# Side-chain swaps in a minibinder against a Bacillales DUF1642 domain-containing protein

Target, a DUF1642 domain-containing protein from Bacillales: MKKKVLVKLNDLIGEIEIQIDETFTYINTQTGEIITLSREEMRAAEDEGPLENYPDWQRENIEKAIQIIEDENEVYLDFTLRNGFHEYEIIEEFIGTISDTEVRKELFGVIQGRGAFRRFKDGIREHEVETQWYEFKEKKLRELVIEWCEENGLAIEE

Starting minibinder: SSFYEKIVVTVDVTPDEDIDAIVEAAKALLSDNAKLLKKNNSIIGIKDKDKVLIIFARPISEEDLQ

Predicted complex (target, then binder):
Amino acid sequence: MKKKVLVKLNDLIGEIEIQIDETFTYINTQTGEIITLSREEMRAAEDEGPLENYPDWQRENIEKAIQIIEDENEVYLDFTLRNGFHEYEIIEEFIGTISDTEVRKELFGVIQGRGAFRRFKDGIREHEVETQWYEFKEKKLRELVIEWCEENGLAIEE
Amino acid sequence: SSFYEKIVVTVDVTPDEDIDAIVEAAKALLSDNAKLLKKNNSIIGIKDKDKVLIIFARPISEEDLQ
């Protein structure tokens, strides 16, 4: 029986929330380690130059980047969920949970077309459902991470 | 295209600077409800609702400051 590797749930949620184009996130599928690297560290690894002028902590990160780039054995898994979850669908789903029909209709209306996220944020504040939204979003992110991990053969540590 | 409002800052860090002090100063700029998402030698992430502050801590030497 193949033992699943444990990954910390809250750490993966954090990687989604800090996601920017200047960072790259991988999971070591043998250890459960979450590795987040800067663009500078990835570039240094690609350059294959001497590492002696980097501080020890950055040299360690660059060495991990090299291992990831040279990985031919599927040891390192790209944390693709951080780039691919559907924010608009989550917003629609939340609005559908609102029992007040007039609020629900109004919020569905404001999210049509471009600028939906800004109008949604204004709307949930105006209709005083902001706390419910953040609770819903947190619950949904946890469900998405658990599902992604299951699809990729990873177990969750709470 | 995200419901997160992300702010990215790069901070040059000398060997005698305290990363924990940088974290506390950053949390004070947000609110009492700010939560630490990530802290390592190079990346700090702090969240307050849908606002996210990402700090890249770039180590520099005293020579580089001259």

All structures and binding effects described here were computed, and none was measured.

## Variant 1: F3E

Variant F3E was predicted to be strongly affinity-lowering against the baseline, the best design so far and at this point the starting sequence. The binder's Phe3, in a loop near the N-terminus, had rested against target Glu87, Lys121 and Trp133, with backbone hydrogen bonds to Glu87 and Lys121. The variant could not be placed reliably on the target. Glutamate probably suited this site poorly, removing a ring beside Trp133 and bringing negative charge toward Glu87. The swap was dropped.

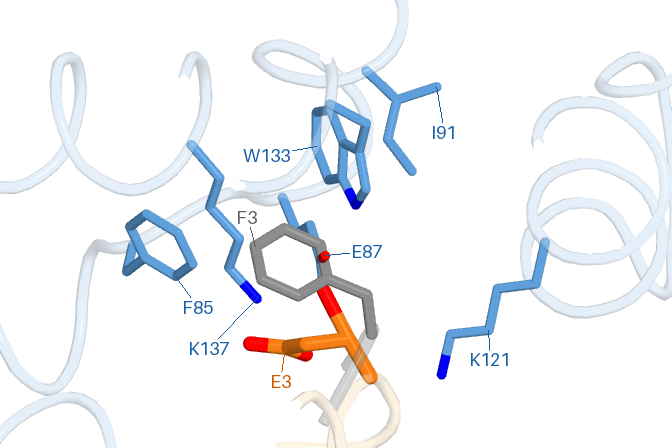
F3E with target Glu87, Lys121 and Trp133, showing the old side chain in gray, the new one in orange and target residues in blue. Only one of the repeated predictions is pictured each time, with dashes for its possible hydrogen bonds; a bond that most other predictions lack is treated as absent in the text.

## Variant 2: K38R and K49F

Carrying K38R and K49F, the modelled complex appeared far less stable than the baseline. Binder Lys38, on strand 2, had formed a salt bridge with target Glu15 and touched Ile18 and Thr36, while loop residue Lys49 had leaned on target Tyr134. No dependable binding arrangement emerged. Arginine kept the charge in a bulkier form and phenylalanine removed one, but their effects could not be separated. Neither was kept.

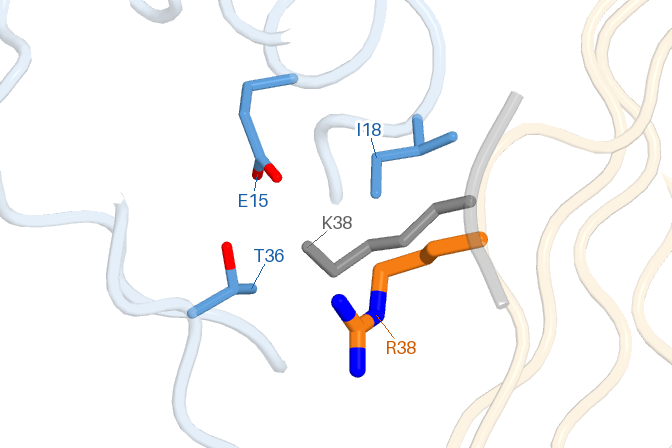
K38R, laid onto the earlier design's pose, with target Glu15, Ile18 and Thr36.

## Variant 3: K6R and A26G

The binder bearing K6R and A26G outperformed the baseline in the predictions. On strand 1, Lys6 had hydrogen-bonded to the backbone of target Gln19. Arg6 kept that bond, lay against Gln19 and also reached the backbone of Ile16 and Glu17, as suits a guanidinium group with several hydrogen-bond donors. Position 26, in the binder's helix, had no lasting target contact before or after.

Elsewhere, binder Phe3 gained contact with target Ile91, Ser42 a hydrogen bond to target Glu41, and Pro59 contact with target Pro55. Arginine was the likelier contributor, though neither swap was tested alone. Both entered the new baseline.

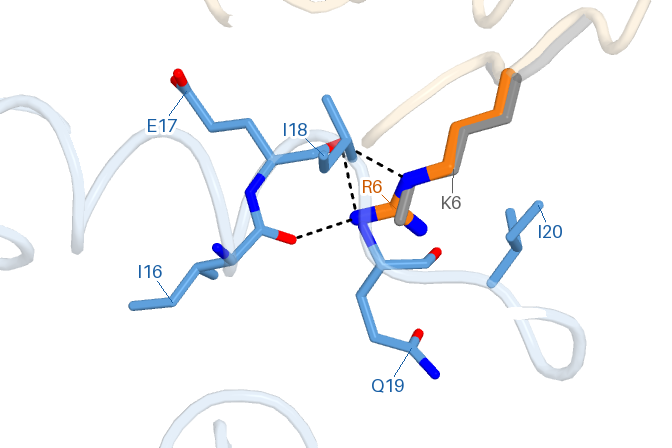
K6R with target Ile16, Glu17 and Gln19.

## Variant 4: F3E and K49F

Introduced into the baseline, F3E and K49F produced a large predicted loss in binding. Binder Phe3 had been surrounded by target Phe85, Glu87, Ile91, Trp133 and Lys137, and binder Lys49 had touched target Tyr134. The variant's position on the target was left uncertain. F3E alone had already been damaging, so this result said little about K49F. Both were discarded.

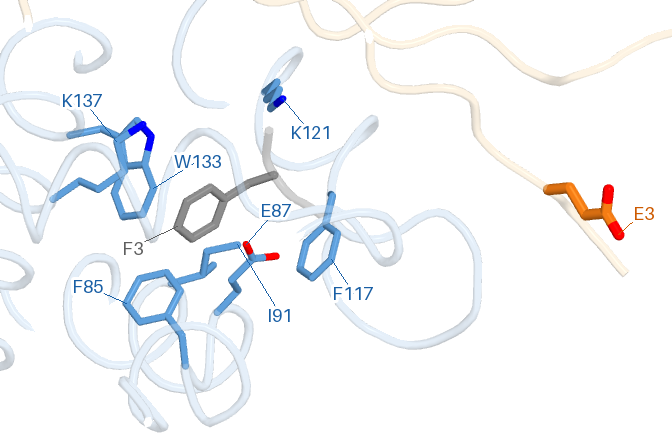
F3E, laid onto the earlier design's pose, with target Phe85, Glu87, Ile91 and Trp133.

## Variant 5: D50Y

Variant D50Y was computed to lower affinity sharply. Asp50, in a binder loop, had made a salt bridge with target Lys121 and touched Tyr134. No trustworthy model of the complex resulted. Tyrosine could not supply the negative charge, and its ring may have crowded the site. Aspartate stayed.

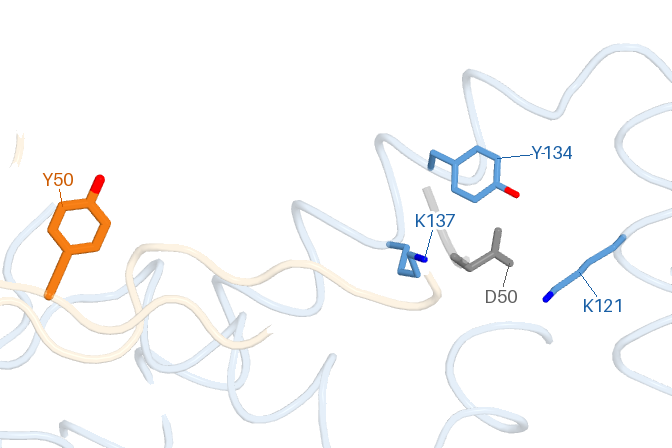
D50Y, laid onto the earlier design's pose, with target Lys121, Tyr134 and Lys137.

## Variant 6: Y4P and I43T

With Y4P and I43T, the predicted complex looked much less stable than the baseline. The binder's loop residue Tyr4 had lain against target Glu17 and hydrogen-bonded to it, while Ile43 on strand 3 had touched target Thr36. The variant found no well-defined placement. Proline removed the phenol group and constrained the backbone, and threonine offered less nonpolar surface. Either could have been responsible, and both were dropped.

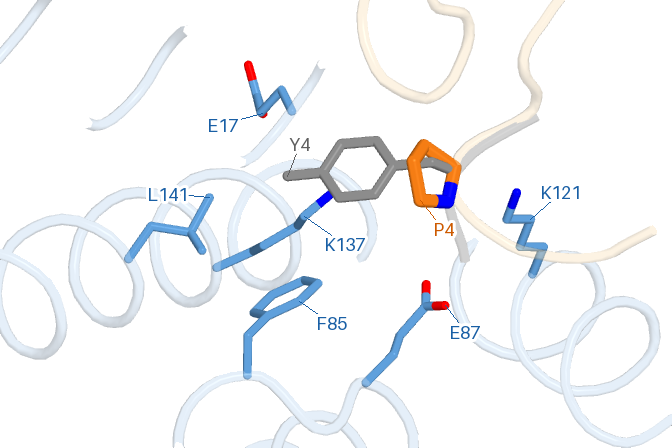
Y4P with target Glu17, Glu87 and Lys137.

## Variant 7: K38P

The binder bearing K38P fell far short of the baseline in predicted binding. Its Lys38 had paired with target Glu15, hydrogen-bonded to Thr36 and lain along Ile18. The variant's binding mode was unresolved. Proline could provide neither the reach nor the charge, and its lack of an amide hydrogen may have disturbed strand 2. Lysine was retained.

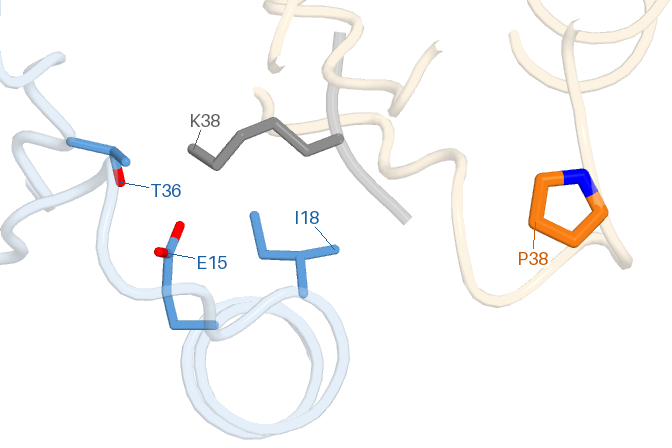
K38P, laid onto the earlier design's pose, with target Glu15, Ile18 and Thr36.

## Variant 8: F3Y and K47Q

Together, F3Y and K47Q produced a predicted loss in binding. Binder Tyr3 stayed against target Glu87, Trp133 and Lys137, met Phe117 and Lys121, and hydrogen-bonded to Trp133 and Tyr134. However, it lacked phenylalanine's contacts with Phe85 and Ile91 and the backbone bonds to Glu87 and Lys121. On binder strand 3, Gln47 made a neutral hydrogen bond to target Glu17 where Lys47 had made a salt bridge.

Binder Tyr4 gained a bond to target Lys137, while Arg6 lost its bond to target Ile16 and Val8 its contact with target Ile20. The new hydrogen bonds apparently did not repay the losses, which could not be assigned to one swap. Neither was kept.

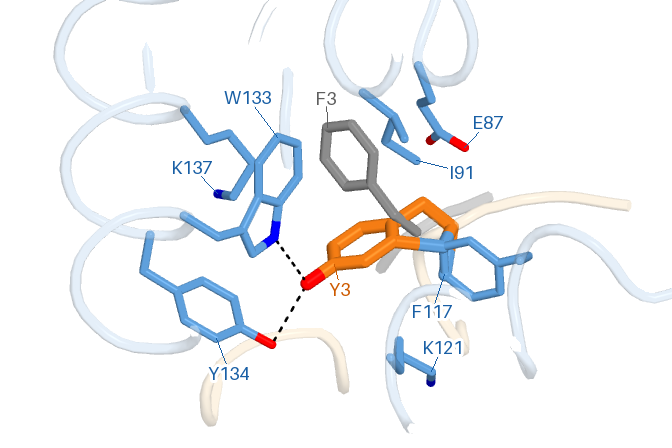
F3Y with target Phe117, Lys121, Trp133 and Tyr134.

## Variant 9: F3A and L37Y

The variant with F3A and L37Y was predicted to have much lower affinity. Binder Ala3 kept only the backbone bond to target Lys121, giving up all of the ring's contacts. On strand 2, Leu37 had touched target Glu17 and Ile18, whereas Tyr37 touched Gly14 and Ile18. Binder Tyr4 gained a bond to target Lys137, but Arg6 let go of target Ile16 and Pro59 of target Pro55. The vacated aromatic site was a plausible cause, although the bulkier Tyr37 may have contributed. The baseline stood.

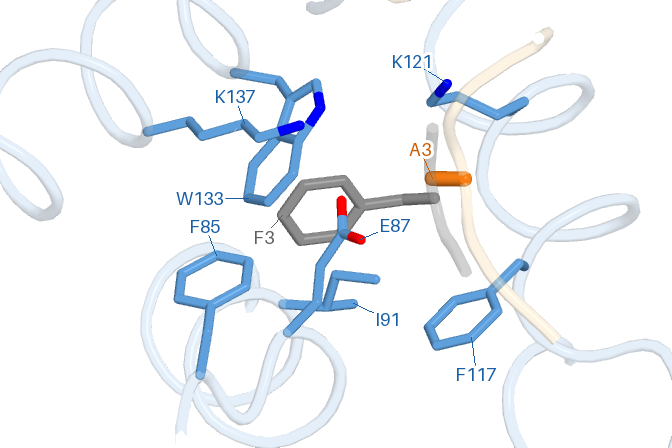
F3A with target Phe85, Ile91, Lys121 and Trp133.

## Variant 10: S42L

Carrying S42L, the complex appeared far less stable in the prediction. Ser42, in a binder loop, had hydrogen-bonded to target Glu41 and Asn61 beside Trp57. The variant could not be positioned with confidence. A larger, wholly nonpolar side chain probably fitted badly among these polar groups, and the swap was not kept.

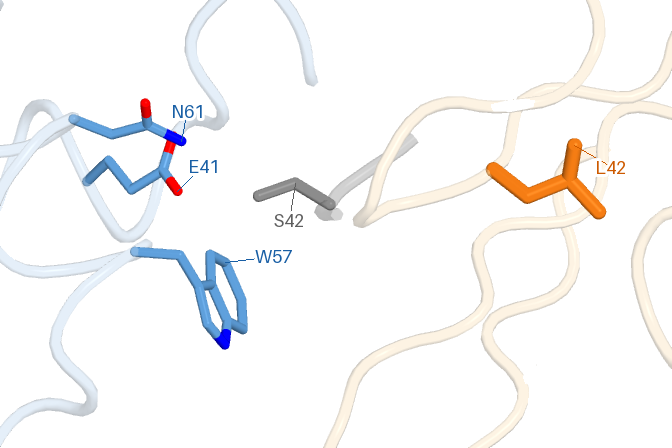
S42L, laid onto the earlier design's pose, with target Glu41, Trp57 and Asn61.

## Variant 11: I54V

The binder bearing I54V underperformed the baseline by a wide predicted margin. Its Ile54, on strand 4, had nestled against target Ile18 and Ile20. No reliable complex was obtained with valine. The missing methylene may have loosened a close hydrophobic fit, though the old contacts hardly explained so large an effect. Isoleucine stayed.

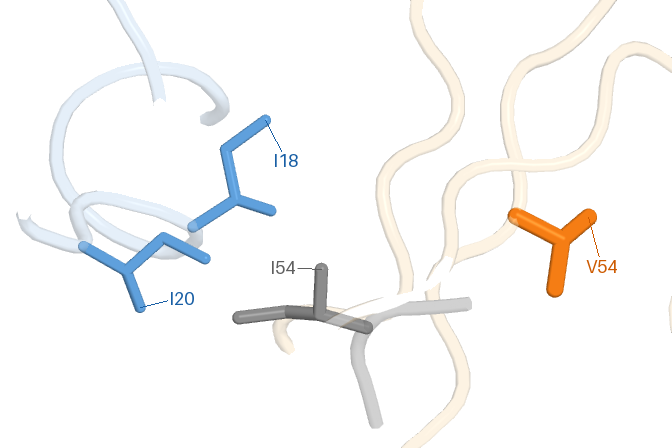
I54V, laid onto the earlier design's pose, with target Ile18 and Ile20.

## Variant 12: K47P

Placed in the baseline, K47P caused a large computed loss in binding. Binder Lys47 had lain against target Glu17 and formed a salt bridge with it. The variant's placement was uncertain. Like the earlier glutamine, proline removed the charge, but it probably also disrupted strand 3. It was discarded.

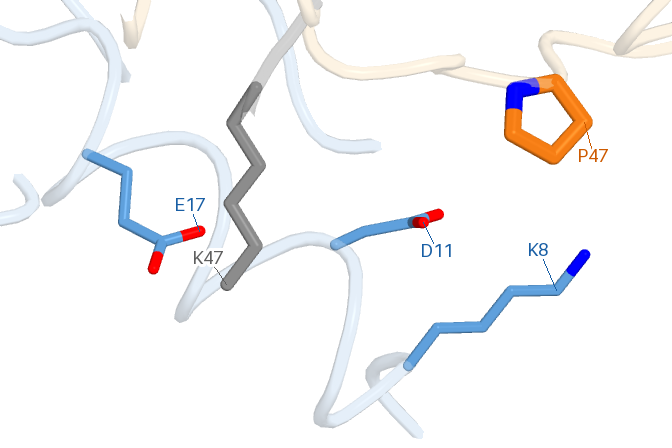
K47P, laid onto the earlier design's pose, with target Lys8, Asp11 and Glu17.

## Variant 13: L65D

Variant L65D was predicted to be roughly affinity-preserving. Position 65, in the binder's C-terminal loop, made no persistent target contact as either residue, which probably explained the tolerance. Binder Phe3 traded target Phe85 and Ile91 for Phe120, Lys121 and Tyr134 without evident benefit. The baseline was unchanged.

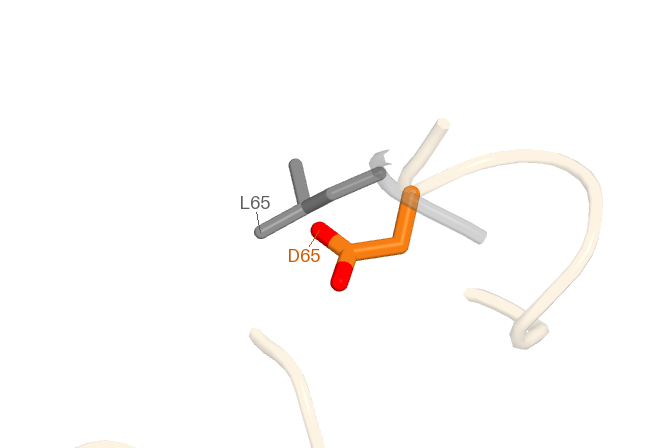
L65D, with no target residue close enough to be drawn.

## Variant 14: R6T

With R6T, the modelled complex appeared less stable than the baseline. Binder Arg6 had bonded to the backbone of target Ile16, Glu17 and Gln19, whereas Thr6 only grazed Ile20. Binder Val8 also lost contact with target Ile20. Threonine was probably too short to reach the backbone groups available to lysine and, more fully, to arginine. Arg6 stayed.

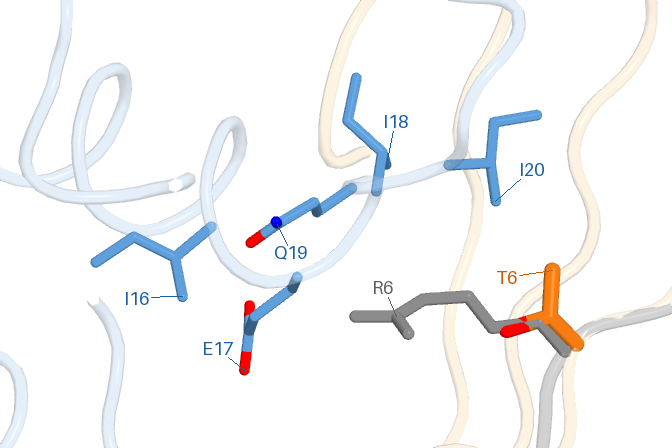
R6T with target Ile16, Glu17, Gln19 and Ile20.

## Variant 15: Y4Q and F56G

The binder bearing Y4Q and F56G fared far worse than the baseline in the predictions. Its Tyr4 had hydrogen-bonded to target Glu17, and Phe56 on strand 4 had covered target Ile20, Glu22 and Thr23. No credible arrangement was found for the variant. Both rings were gone, and glycine may also have loosened the strand, so the cause remained unassigned. Neither swap was kept.

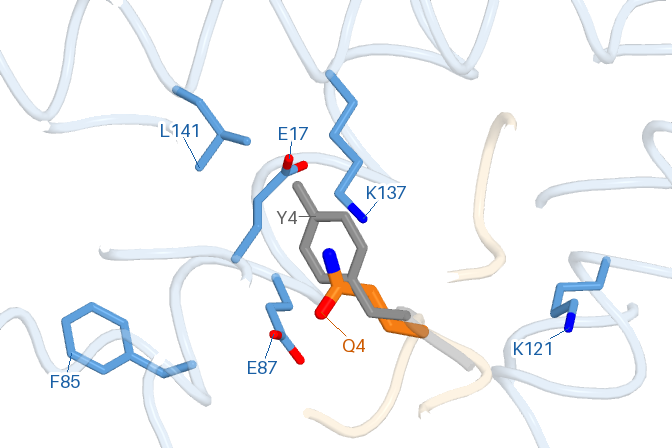
Y4Q with target Glu17, Glu87 and Lys137.

## Variant 16: L37I

Introduced into the baseline, L37I produced a predicted gain in binding. Binder Leu37 had touched target Glu17 and Ile18, while Ile37 touched only Ile18. Binder Phe3 exchanged target Phe85 and Ile91 for Phe117, Phe120 and Lys121, and Val8 lost target Ile20.

The contacts did not readily explain the gain, since Phe3 had shifted similarly with L65D. Isoleucine's branching near the backbone may have suited strand 2 while preserving enough length to reach target Ile18. This variant became the baseline.

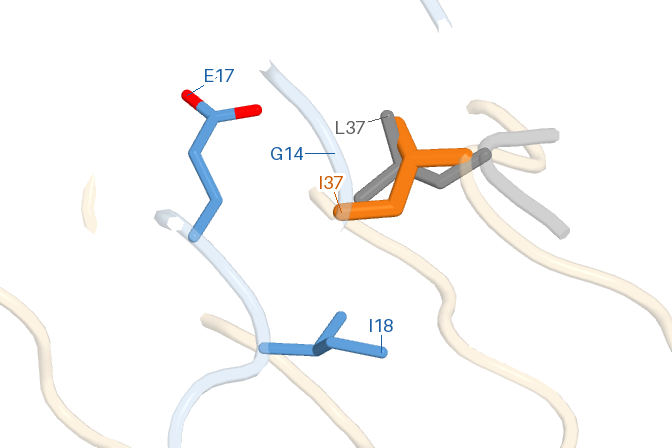
L37I with target Gly14, Glu17 and Ile18.

## Variant 17: D50Y

Variant D50Y was predicted to lower affinity steeply on this baseline too. Binder Asp50 had rested against target Lys121 in a salt bridge, and tyrosine again left the binding mode undetermined. The repeat supported a preference for a compact acidic residue here, and Asp50 was retained.

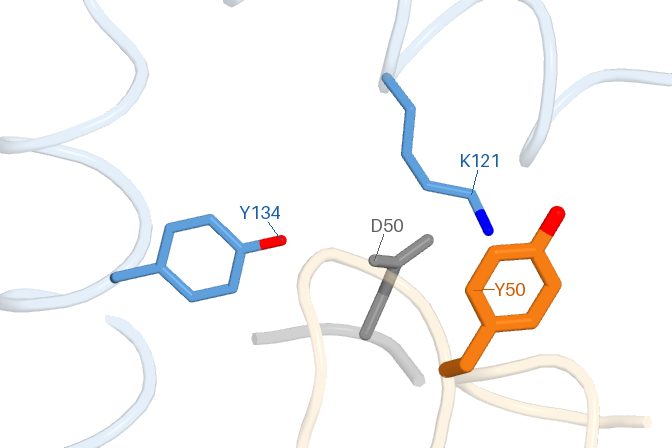
D50Y, laid onto the earlier design's pose, with target Lys121 and Tyr134.

## Variant 18: S42D

Carrying S42D, the predicted complex appeared about as stable as the baseline. Binder Asp42 stayed against target Trp57 but lost serine's hydrogen bonds to Glu41 and Asn61, and put its negative charge near Glu41. Binder Val8 regained target Ile20. Those hydrogen bonds thus seemed dispensable, suggesting that leucine had suffered from its bulk or nonpolar character. The swap was not carried forward.

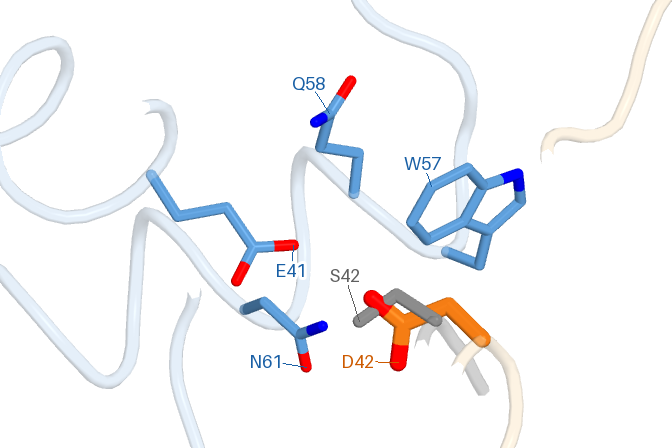
S42D with target Glu41, Trp57 and Asn61.

## Variant 19: I37V and N41Q

The binder bearing I37V and N41Q was predicted to underperform the baseline greatly. Its Val37 merely brushed target Gly14, Glu17 and Ile18, where Ile37 had sat against Ile18. Loop residue Asn41 had touched target Trp57 and bonded to its backbone, but the longer Gln41 held no regular contact.

Binder Ser2 lost its bond to target Glu87, and Phe3 lost target Phe120 and the backbone bond to Lys121. New contacts from binder Tyr4 to target Lys137 and from Asp50 to target Tyr134 apparently did not compensate. Either change in length could have mattered, and both were dropped.

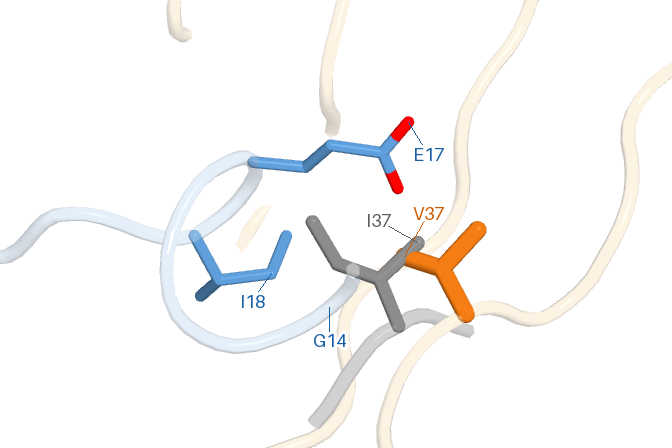
I37V with target Gly14, Glu17 and Ile18.

## The best design

The best design carried K6R, A26G and L37I. It was predicted to bind far better than the starting design, with a confidently modelled interface.

Final sequence: SSFYERIVVTVDVTPDEDIDAIVEAGKALLSDNAKLIKKNNSIIGIKDKDKVLIIFARPISEEDLQ

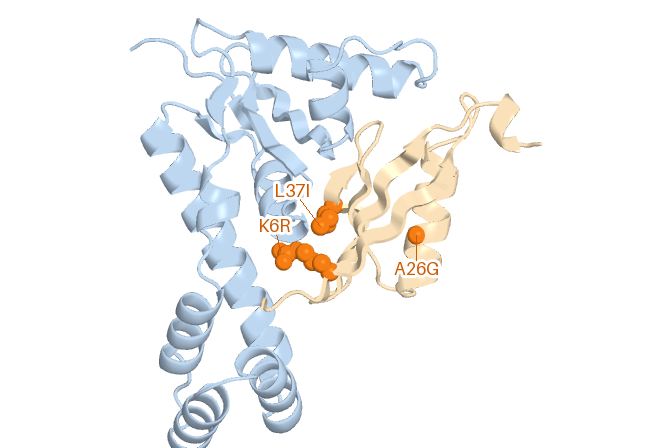
The whole final complex, with the target in pale blue, the binder in pale orange and side chains that differ from the start as orange spheres.

## What the predictions favored against this target

The predictions favored phenylalanine at binder position 3, among target Phe117, Phe120, Trp133 and Tyr134, with backbone bonds to Glu87 and Lys121. The target's Ile18 and Ile20 formed another hydrophobic patch, covered by binder Ile37, Val52, Ile54 and Phe56. Isoleucine was preferred to leucine at 37 and to valine at 54.

Around these patches, the favored binder had Arg6 reaching the target backbone at Ile16, Glu17 and Gln19. Binder Lys38, Lys47 and Asp50 paired with target Glu15, Glu17 and Lys121, respectively, and binder Tyr4 bonded to target Glu17 and Lys137. Beside target Trp57, the binder kept Asn41 and a small polar residue at 42, where serine and aspartate performed alike.

The predictions argued against glutamate at binder position 3, threonine at 6, leucine at 42, tyrosine at 50 and proline at strand positions 38 and 47. Evidence for Tyr4, Asn41, Ile43, Lys49 and Phe56 came only from paired swaps, and Val52 was never varied, so their individual importance remained uncertain.